# A minibinder for a charged face of lumazine synthase

This site on 6,7-dimethyl-8-ribityllumazine synthase from Verrucomicrobiae mixes small nonpolar patches with exposed, mostly acidic side chains. The chemical problem for an 85-residue minibinder was to cover those patches without stranding the neighbouring charges away from water. Every structure and binding outcome here was computed, and none was measured.

Target: MSDFQLPIRPRTISKRRRIAVVASRFNSAFTDALVETCCKVLTEEGGDVTIDLHHVPGAFEIPVAVEAVARHSQVDAVIALGVILRGSTQHGDLIAESVTNALQTTANTHLVPVIHEVLLVNNEEQAAERTMGDKLNRGREAARAALQTIETMAKITKSAPSASL

Starting binder: QSKNLKFLKILKKFMRKFIKRLKDFRKSGGSSKKDYFSEEDLKRVLKSMEPIMKRYIKKARKEGEDDLDEFYKLLEEVERVIERR

Predicted complex (target, then binder):
Amino acid sequence: MSDFQLPIRPRTISKRRRIAVVASRFNSAFTDALVETCCKVLTEEGGDVTIDLHHVPGAFEIPVAVEAVARHSQVDAVIALGVILRGSTQHGDLIAESVTNALQTTANTHLVPVIHEVLLVNNEEQAAERTMGDKLNRGREAARAALQTIETMAKITKSAPSASL
Amino acid sequence: QSKNLKFLKILKKFMRKFIKRLKDFRKSGGSSKKDYFSEEDLKRVLKSMEPIMKRYIKKARKEGEDDLDEFYKLLEEVERVIERR
């Protein structure tokens, strides 16, 4: 019996986006509030998005996980989420600086957007303001930055000659 | 409102979000493709929030706040939800 080809429903032209989120487990109350808001905004504003969430122990382990994702996973962006409370570690500023440098290197090396919201805060009130508040919510900002940067990269690569350099 | 009470209300809002997600996760049998949190992740975040809320309840009481029942009730609900399967 030959099959009649079913009518094709109109497809959206937009491609499904795959976004990885790498989040530290330390300060889970604030970091997972970042994750919750970030992922909710990605889903509400990003259309057809698949989100892969990975937890690592602390902020220092975020860069190696982001590098692994950028190298081995076909993602449109990686979002790094963490909270470093200055009063809880002597090395917080050093960790924050090291994370920032490593994440930028990964993004440039692999040409994969890496959105950096590994927060360095002075106290729990500041952490809550940035992770749970309505006005300065860094999870919402991370999601929007990721979606905007994905679109910019798509435009840049669409305009490039086929090439490879 | 005092700084500590404002903090407690924000924390309560997020604890309720995570309680709802845990209950929804259990109702779906853990098979929703939109769930990026595991059940253990949801329990972990709630366990992380409990001591923070307890500290800020104590701070708010020291500031003279005497209507904190909603936060105590929320802590009791968190304990029930974490221990139930």
């Amino acid at each position: 019996m030959s099959d009649f080809q079913l009518p094709i429903r109109p497809r959206t032209i937009s491609k499904r986006r795959r976004i990885a989120v790498v989040a530290s487990r330390f300060n889970s109350a604030f970091t997972d509030a970042l994750v919750e808001t970030c992922c909710k905004v990605l889903t509400e504003e990003g259309g057809d998005v698949t989100i892969d969430l990975h937890h690592v122990p602390g902020a220092f382990e975020i860069p190696v996980a982001v590098e692994a994702v950028a190298r081995h996973s076909q993602v449109d962006a990686v979002i790094a989420l963490g909270v470093i409370l200055r009063g809880s570690t002597q090395h917080g500023d050093l960790i924050a600086e090291s994370v920032t440098n490593a994440l930028q290197t990964t993004a440039n090396t692999h040409l994969v957007p890496v959105i950096h919201e590994v927060l360095l805060v002075n106290n729990e009130e500041q952490a809550a303001e940035r992770t749970m508040g309505d006005k300065l919510n860094r999870g919402r900002e991370a999601a929007r930055a990721a979606l905007q940067t994905i679109e910019t990269m798509a435009k840049i690569t669409k305009s490039a000659p086929s090439a490879s350099l | 409102q005092s700084k500590n009470l404002k903090f407690l209300k924000i924390l309560k809002k997020f604890m309720r979000k995570f309680i709802k997600r845990l209950k929804d996760f259990r109702k779906s049998g853990g098979s929703s493709k939109k769930d990026y949190f595991s059940e253990e992740d949801l329990k972990r975040v709630l366990k992380s929030m409990e001591p923070i809320m307890k500290r800020y309840i104590k701070k708010a009481r020291k500031e003279g706040e005497d209507d904190l029942d909603e936060f105590y009730k929320l802590l009791e609900e968190v304990e029930r939800v974490i221990e139930r399967r």

The binder met the target with helix 1, a loop and helix 2. Each step mutated the parent, meaning the best binder so far.

## The loop and its flanking helices

Step 1 was Y36W, in the loop, where tyrosine had hydrogen-bonded to target E36 and rested on C39. The predicted outcome for engagement was an improvement, and this variant became the parent. Tryptophan lay across target C39, K40 and T43, its broader ring probably more than repaying the lost hydrogen bond.

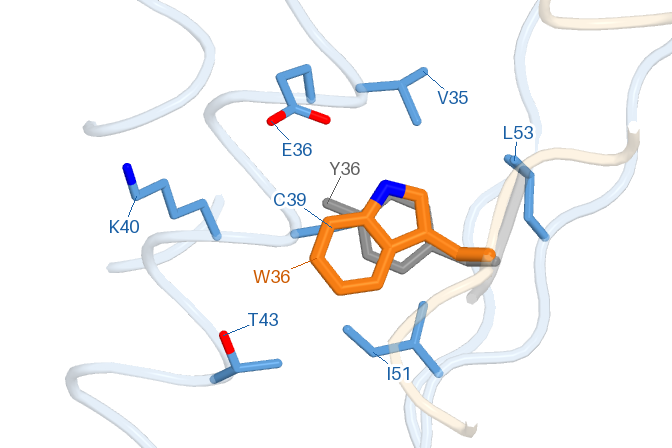
Y36W, with the old side chain gray, the new one orange and target residues, including C39, K40 and T43, blue. These views use one predicted model apiece and draw its polar contacts as dashes; a bond that most other predictions lack is treated as absent in the text.

Step 2, V45T, changed a helix 2 valine that leaned on target D32. The complex was predicted to be about as tight as the parent's. Threonine added a hydrogen bond to D32, perhaps only replacing one that water had supplied.

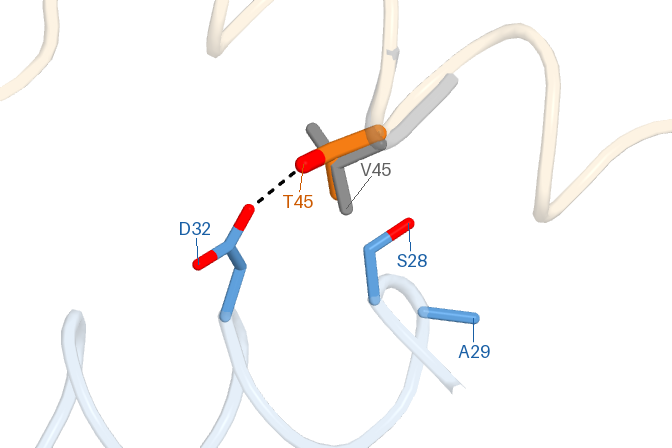
V45T beside target S28, A29 and D32.

Step 3 was R21K/Y56H. In helix 1, R21 had formed a salt bridge with target E36; in helix 2, Y56 had touched and hydrogen-bonded to target E125. Modelled engagement likely remained steady. Lysine kept the bridge and histidine hydrogen-bonded to target E124, so similar chemistry seemed to suffice.

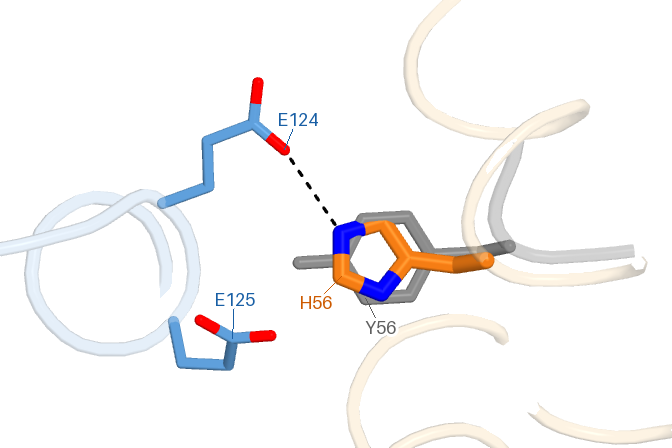
Y56H with target E124 and E125.

Step 4, F37M/Y56D, replaced that tyrosine and the loop phenylalanine that covered target D32, V35, E36, L53 and H55. It seemed to leave predicted affinity far lower. Methionine reached only V35 and E36, and aspartate found no stable partner. Reduced packing and repulsion from the target's glutamates could each have contributed.

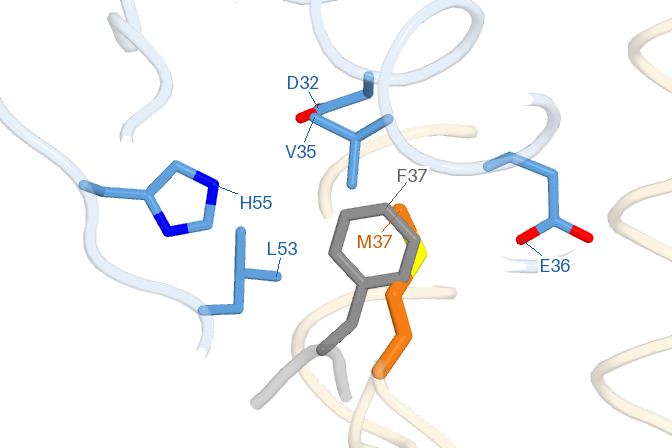
F37M among target D32, V35, E36, L53 and H55.

Step 5, S48D, altered a helix 2 serine that hydrogen-bonded to target S28 and the backbone of A29. The computed outcome was essentially no change. Aspartate kept only the S28 bond, suggesting that the A29 contact was dispensable.

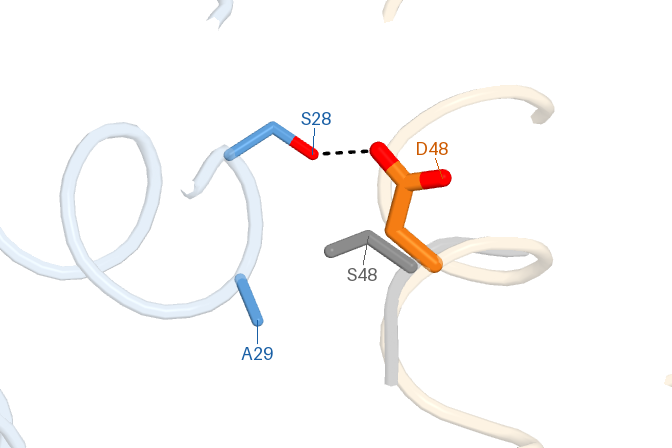
S48D with target S28 and A29.

Step 6 was I10V/L11I, at helix 1 residues that both touched target M132. The variant was predicted to bind about as tightly as the parent. Both replacements still met M132, which apparently accepted differently shaped aliphatic partners.

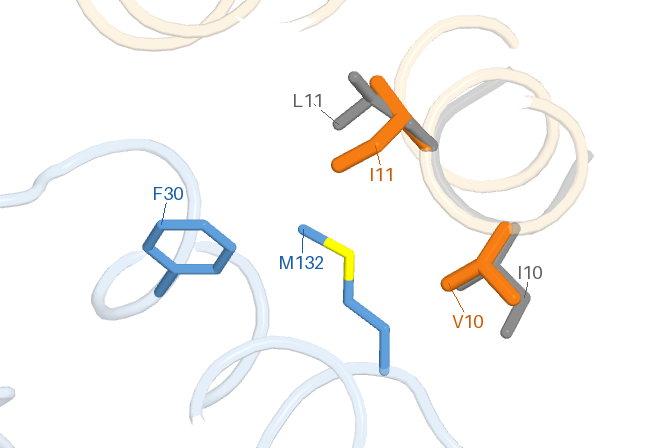
I10V/L11I near target F30 and M132.

## Side chains facing the target's D32–E36 stretch

Step 7, F18K, replaced the helix 1 ring lying over target D32, A33 and E36. Modelled engagement fell sharply. Lysine formed a salt bridge with E36, but the ring's packing vanished, and binder F37 lost target L53 and H55. The ring may have helped seat the loop too.

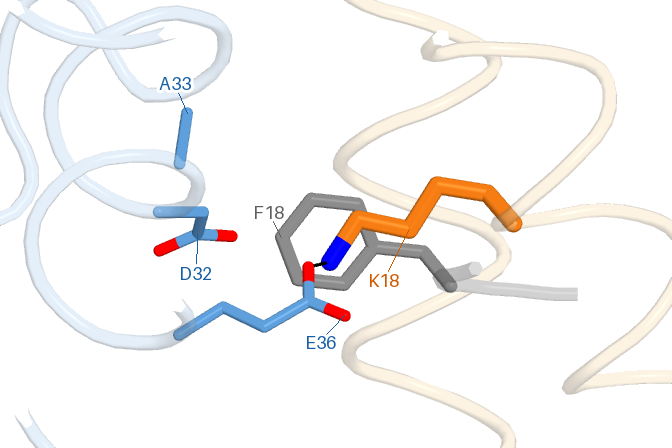
F18K with target D32, A33 and E36.

Step 8, F18H/D41Q, changed the same ring and a helix 2 aspartate that hydrogen-bonded to target H55. Predicted affinity appeared much lower. Histidine touched only target E36, glutamine grazed L53, and binder F37 again lost contacts. A smaller, polar ring may have been inadequate, though D41Q could share the blame.

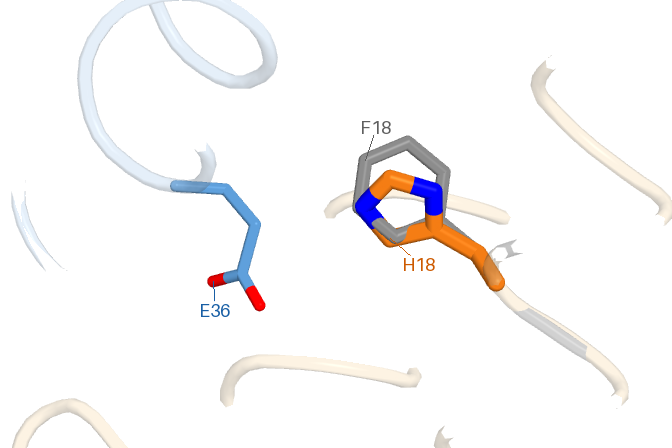
F18H near target E36, with the old binder superposed on the new pose.

Step 9, F37L, returned to the loop ring spanning target V35, L53 and their neighbours. The predicted result was no real change. Leucine retained only V35, while binder W36 gained a hydrogen bond to target E36. The contacts did not readily explain this tolerance.

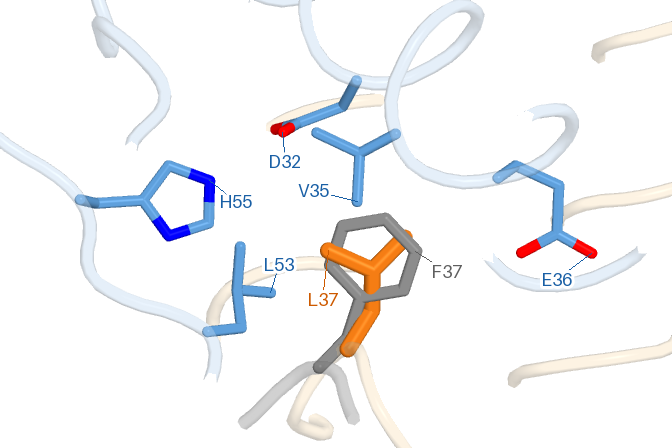
F37L among target D32, V35, E36, L53 and H55.

Step 10 was F37H/R44D, changing that ring and a helix 2 arginine that lay against the like-charged target R25. The modelled complex was less tight than the parent's. Histidine kept only target D32 and V35, while aspartate brushed S28 without pairing with R25. Polarity at binder position 37 was a plausible cause, but was not isolated.

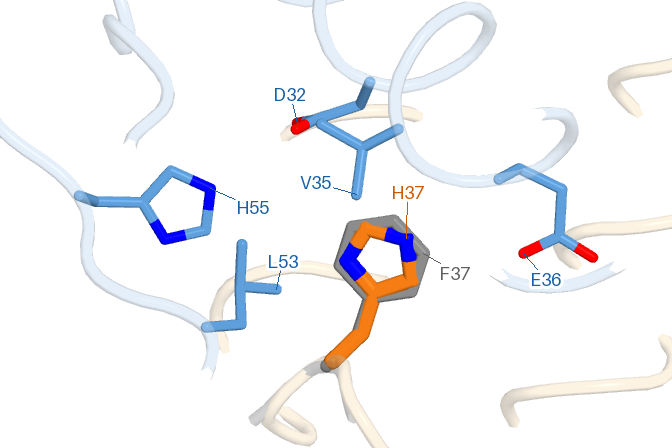
F37H facing target D32, V35, E36, L53 and H55.

Step 11, F18R, again replaced the ring over target D32, A33 and E36. Computed engagement weakened greatly. Arginine bridged to E36 but missed D32 and A33, and binder F37 lost target D32 and H55. As with lysine, an ion pair seemed a poor substitute for a flat nonpolar face.

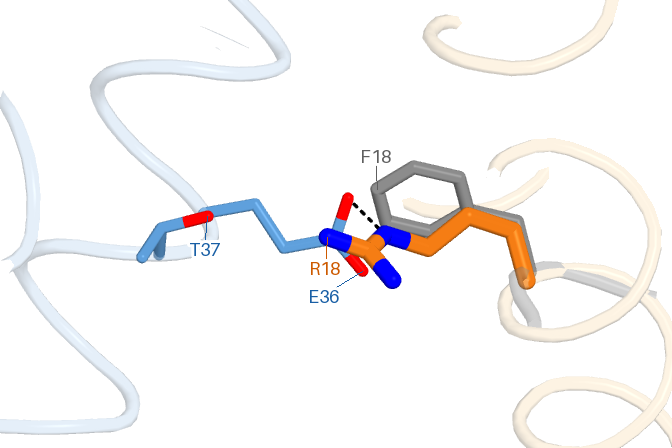
F18R near target E36 and T37, with the old binder superposed on the new pose.

## Polar positions on helix 2

Step 12, Y56K, replaced the tyrosine bonded to target E125. Predicted affinity seemed to stay where it was. Lysine formed salt bridges with target E124 and E125, suggesting that a donor sufficed here without a ring.

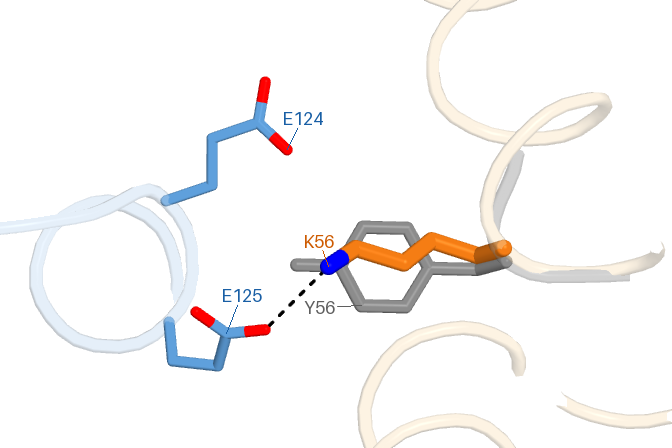
Y56K with target E124 and E125.

Step 13, R44S, removed the arginine beside target R25. The computed outcome was little change. Serine merely skimmed target S28, so any relief from repulsion may have been offset by lost packing.

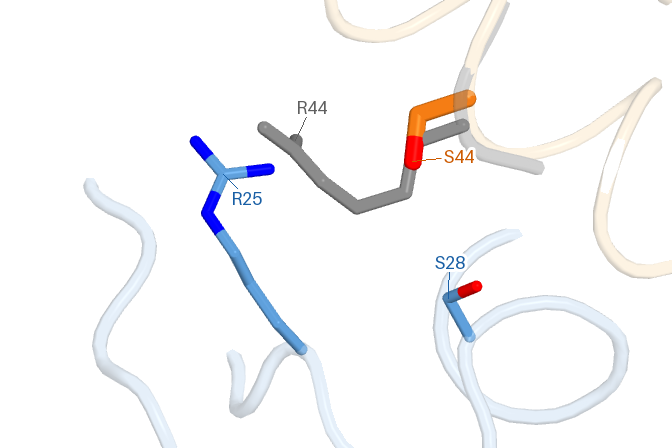
R44S near target R25 and S28.

## Around target M132 and the loop's footprint

Step 14 was I10V/F14I in helix 1, where I10 had touched target M132 and F14 had spanned target A33 and M132. The variant was predicted to bind far less tightly than the parent. It could not be placed reliably on the target, so its contacts were unknown. I10V had been tolerated alongside L11I, which cast suspicion on the short, beta-branched isoleucine at position 14.

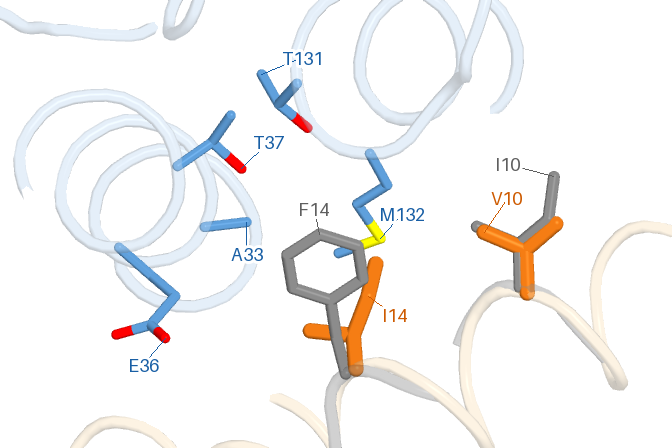
I10V/F14I superposed on the earlier design's pose, near target A33, T131 and M132.

Step 15, F37V, shortened the loop side chain that covered target V35 and L53. Modelled engagement dropped steeply. Valine scarcely reached target E36, and binder F18 lost target D32 and A33. Since leucine had been tolerated, valine was probably too short.

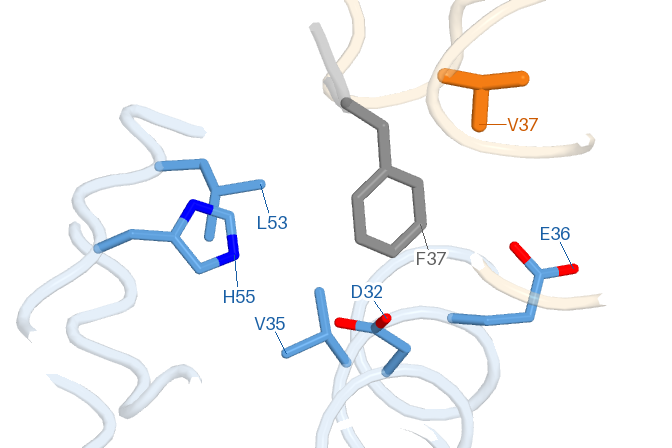
F37V with target D32, V35, E36, L53 and H55.

Step 16, F14M/F37L, replaced both the ring on target A33 and M132 and the ring on target V35 and L53. It appeared to leave predicted affinity about level. Methionine and leucine kept those respective contacts, suggesting that nonpolar reach mattered more than aromaticity here.

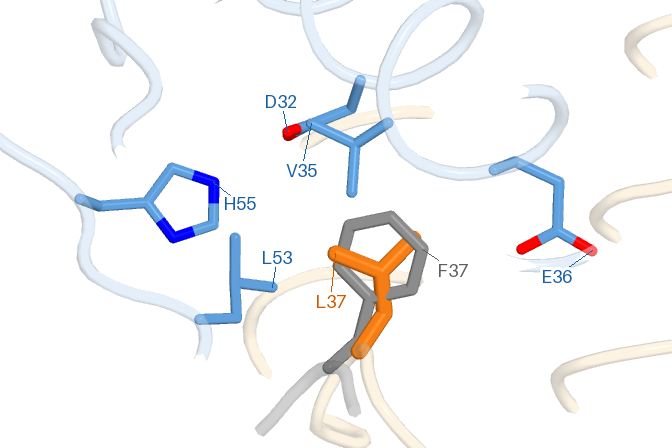
F37L beside target D32, V35, E36, L53 and H55.

Step 17 was K34Y/R44Y. The loop lysine had no lasting target contact, and the arginine lay against target R25. The predicted outcome was an improvement, and this variant became the parent. Y34 rested on target T43, which also gained a contact from binder K33 and a hydrogen bond from binder W36. Y44 lay on target R25 and S28. Added packing at either end could explain the gain, as neither mutation was tried alone.

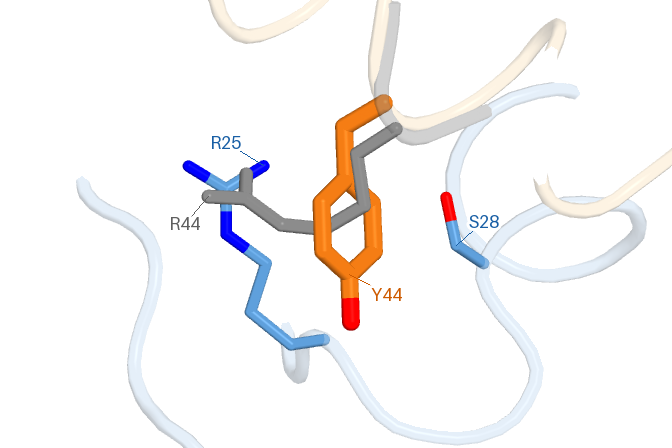
R44Y with target R25 and S28.

Step 18, F14L/Y56D, changed the ring on target A33 and M132 and the tyrosine now hydrogen-bonded to target E124 and E125. The complex was predicted to be less tight than the parent's. Leucine kept its partners, but aspartate held none, and binder F7 lost both glutamates. Charge repulsion would fit this and step 4, although Y56D was never isolated.

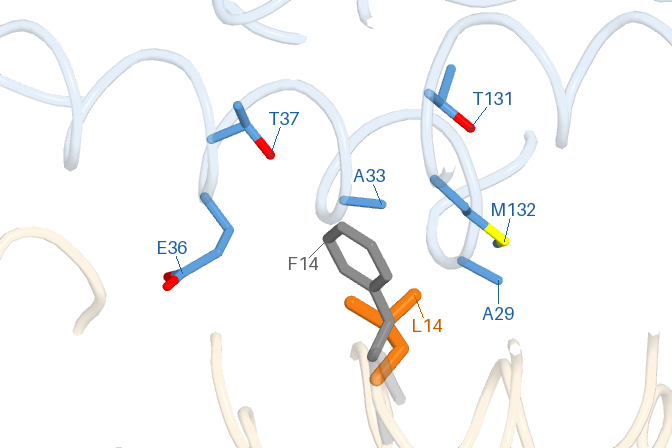
F14L near target A33, T131 and M132.

## What this target wants from a binder

The best design came from step 17, carried K34Y/Y36W/R44Y and had a confidently predicted interface.

Final binder: QSKNLKFLKILKKFMRKFIKRLKDFRKSGGSSKYDWFSEEDLKYVLKSMEPIMKRYIKKARKEGEDDLDEFYKLLEEVERVIERR

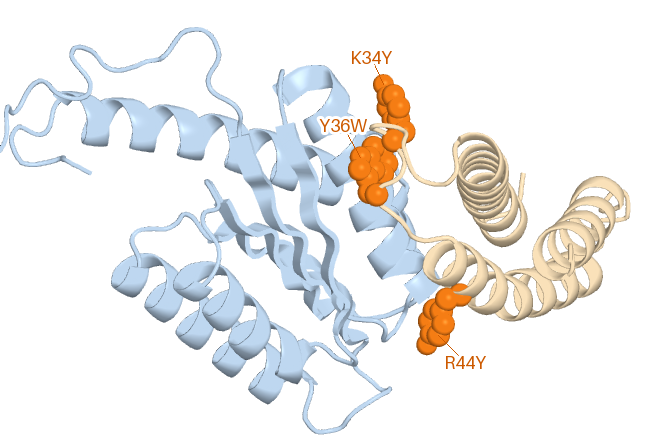
The final complex, with the target pale blue, the binder pale orange and side chains changed from the start as orange spheres.

The predictions favored a nonpolar core despite the surrounding charge: phenylalanine at binder position 18 over target D32 and E36, phenylalanine or leucine at 37 on target V35, and phenylalanine or methionine at 14 between target A33 and M132. Toward the edges, they favored tryptophan at binder position 36 on target C39 and K40, and tyrosines, taken together, at 34 and 44 against target T43 and R25. Binder position 56 accepted tyrosine, histidine or lysine facing the target's glutamates, while the substitutions tried at 11, 21, 45 and 48 made little difference.

The predictions argued against trading the ring at binder position 18 for a salt bridge, or shortening 37 to valine. With less certainty, because these came in paired mutations, they also disfavored isoleucine at 14, histidine at 18 or 37, and aspartate at 56.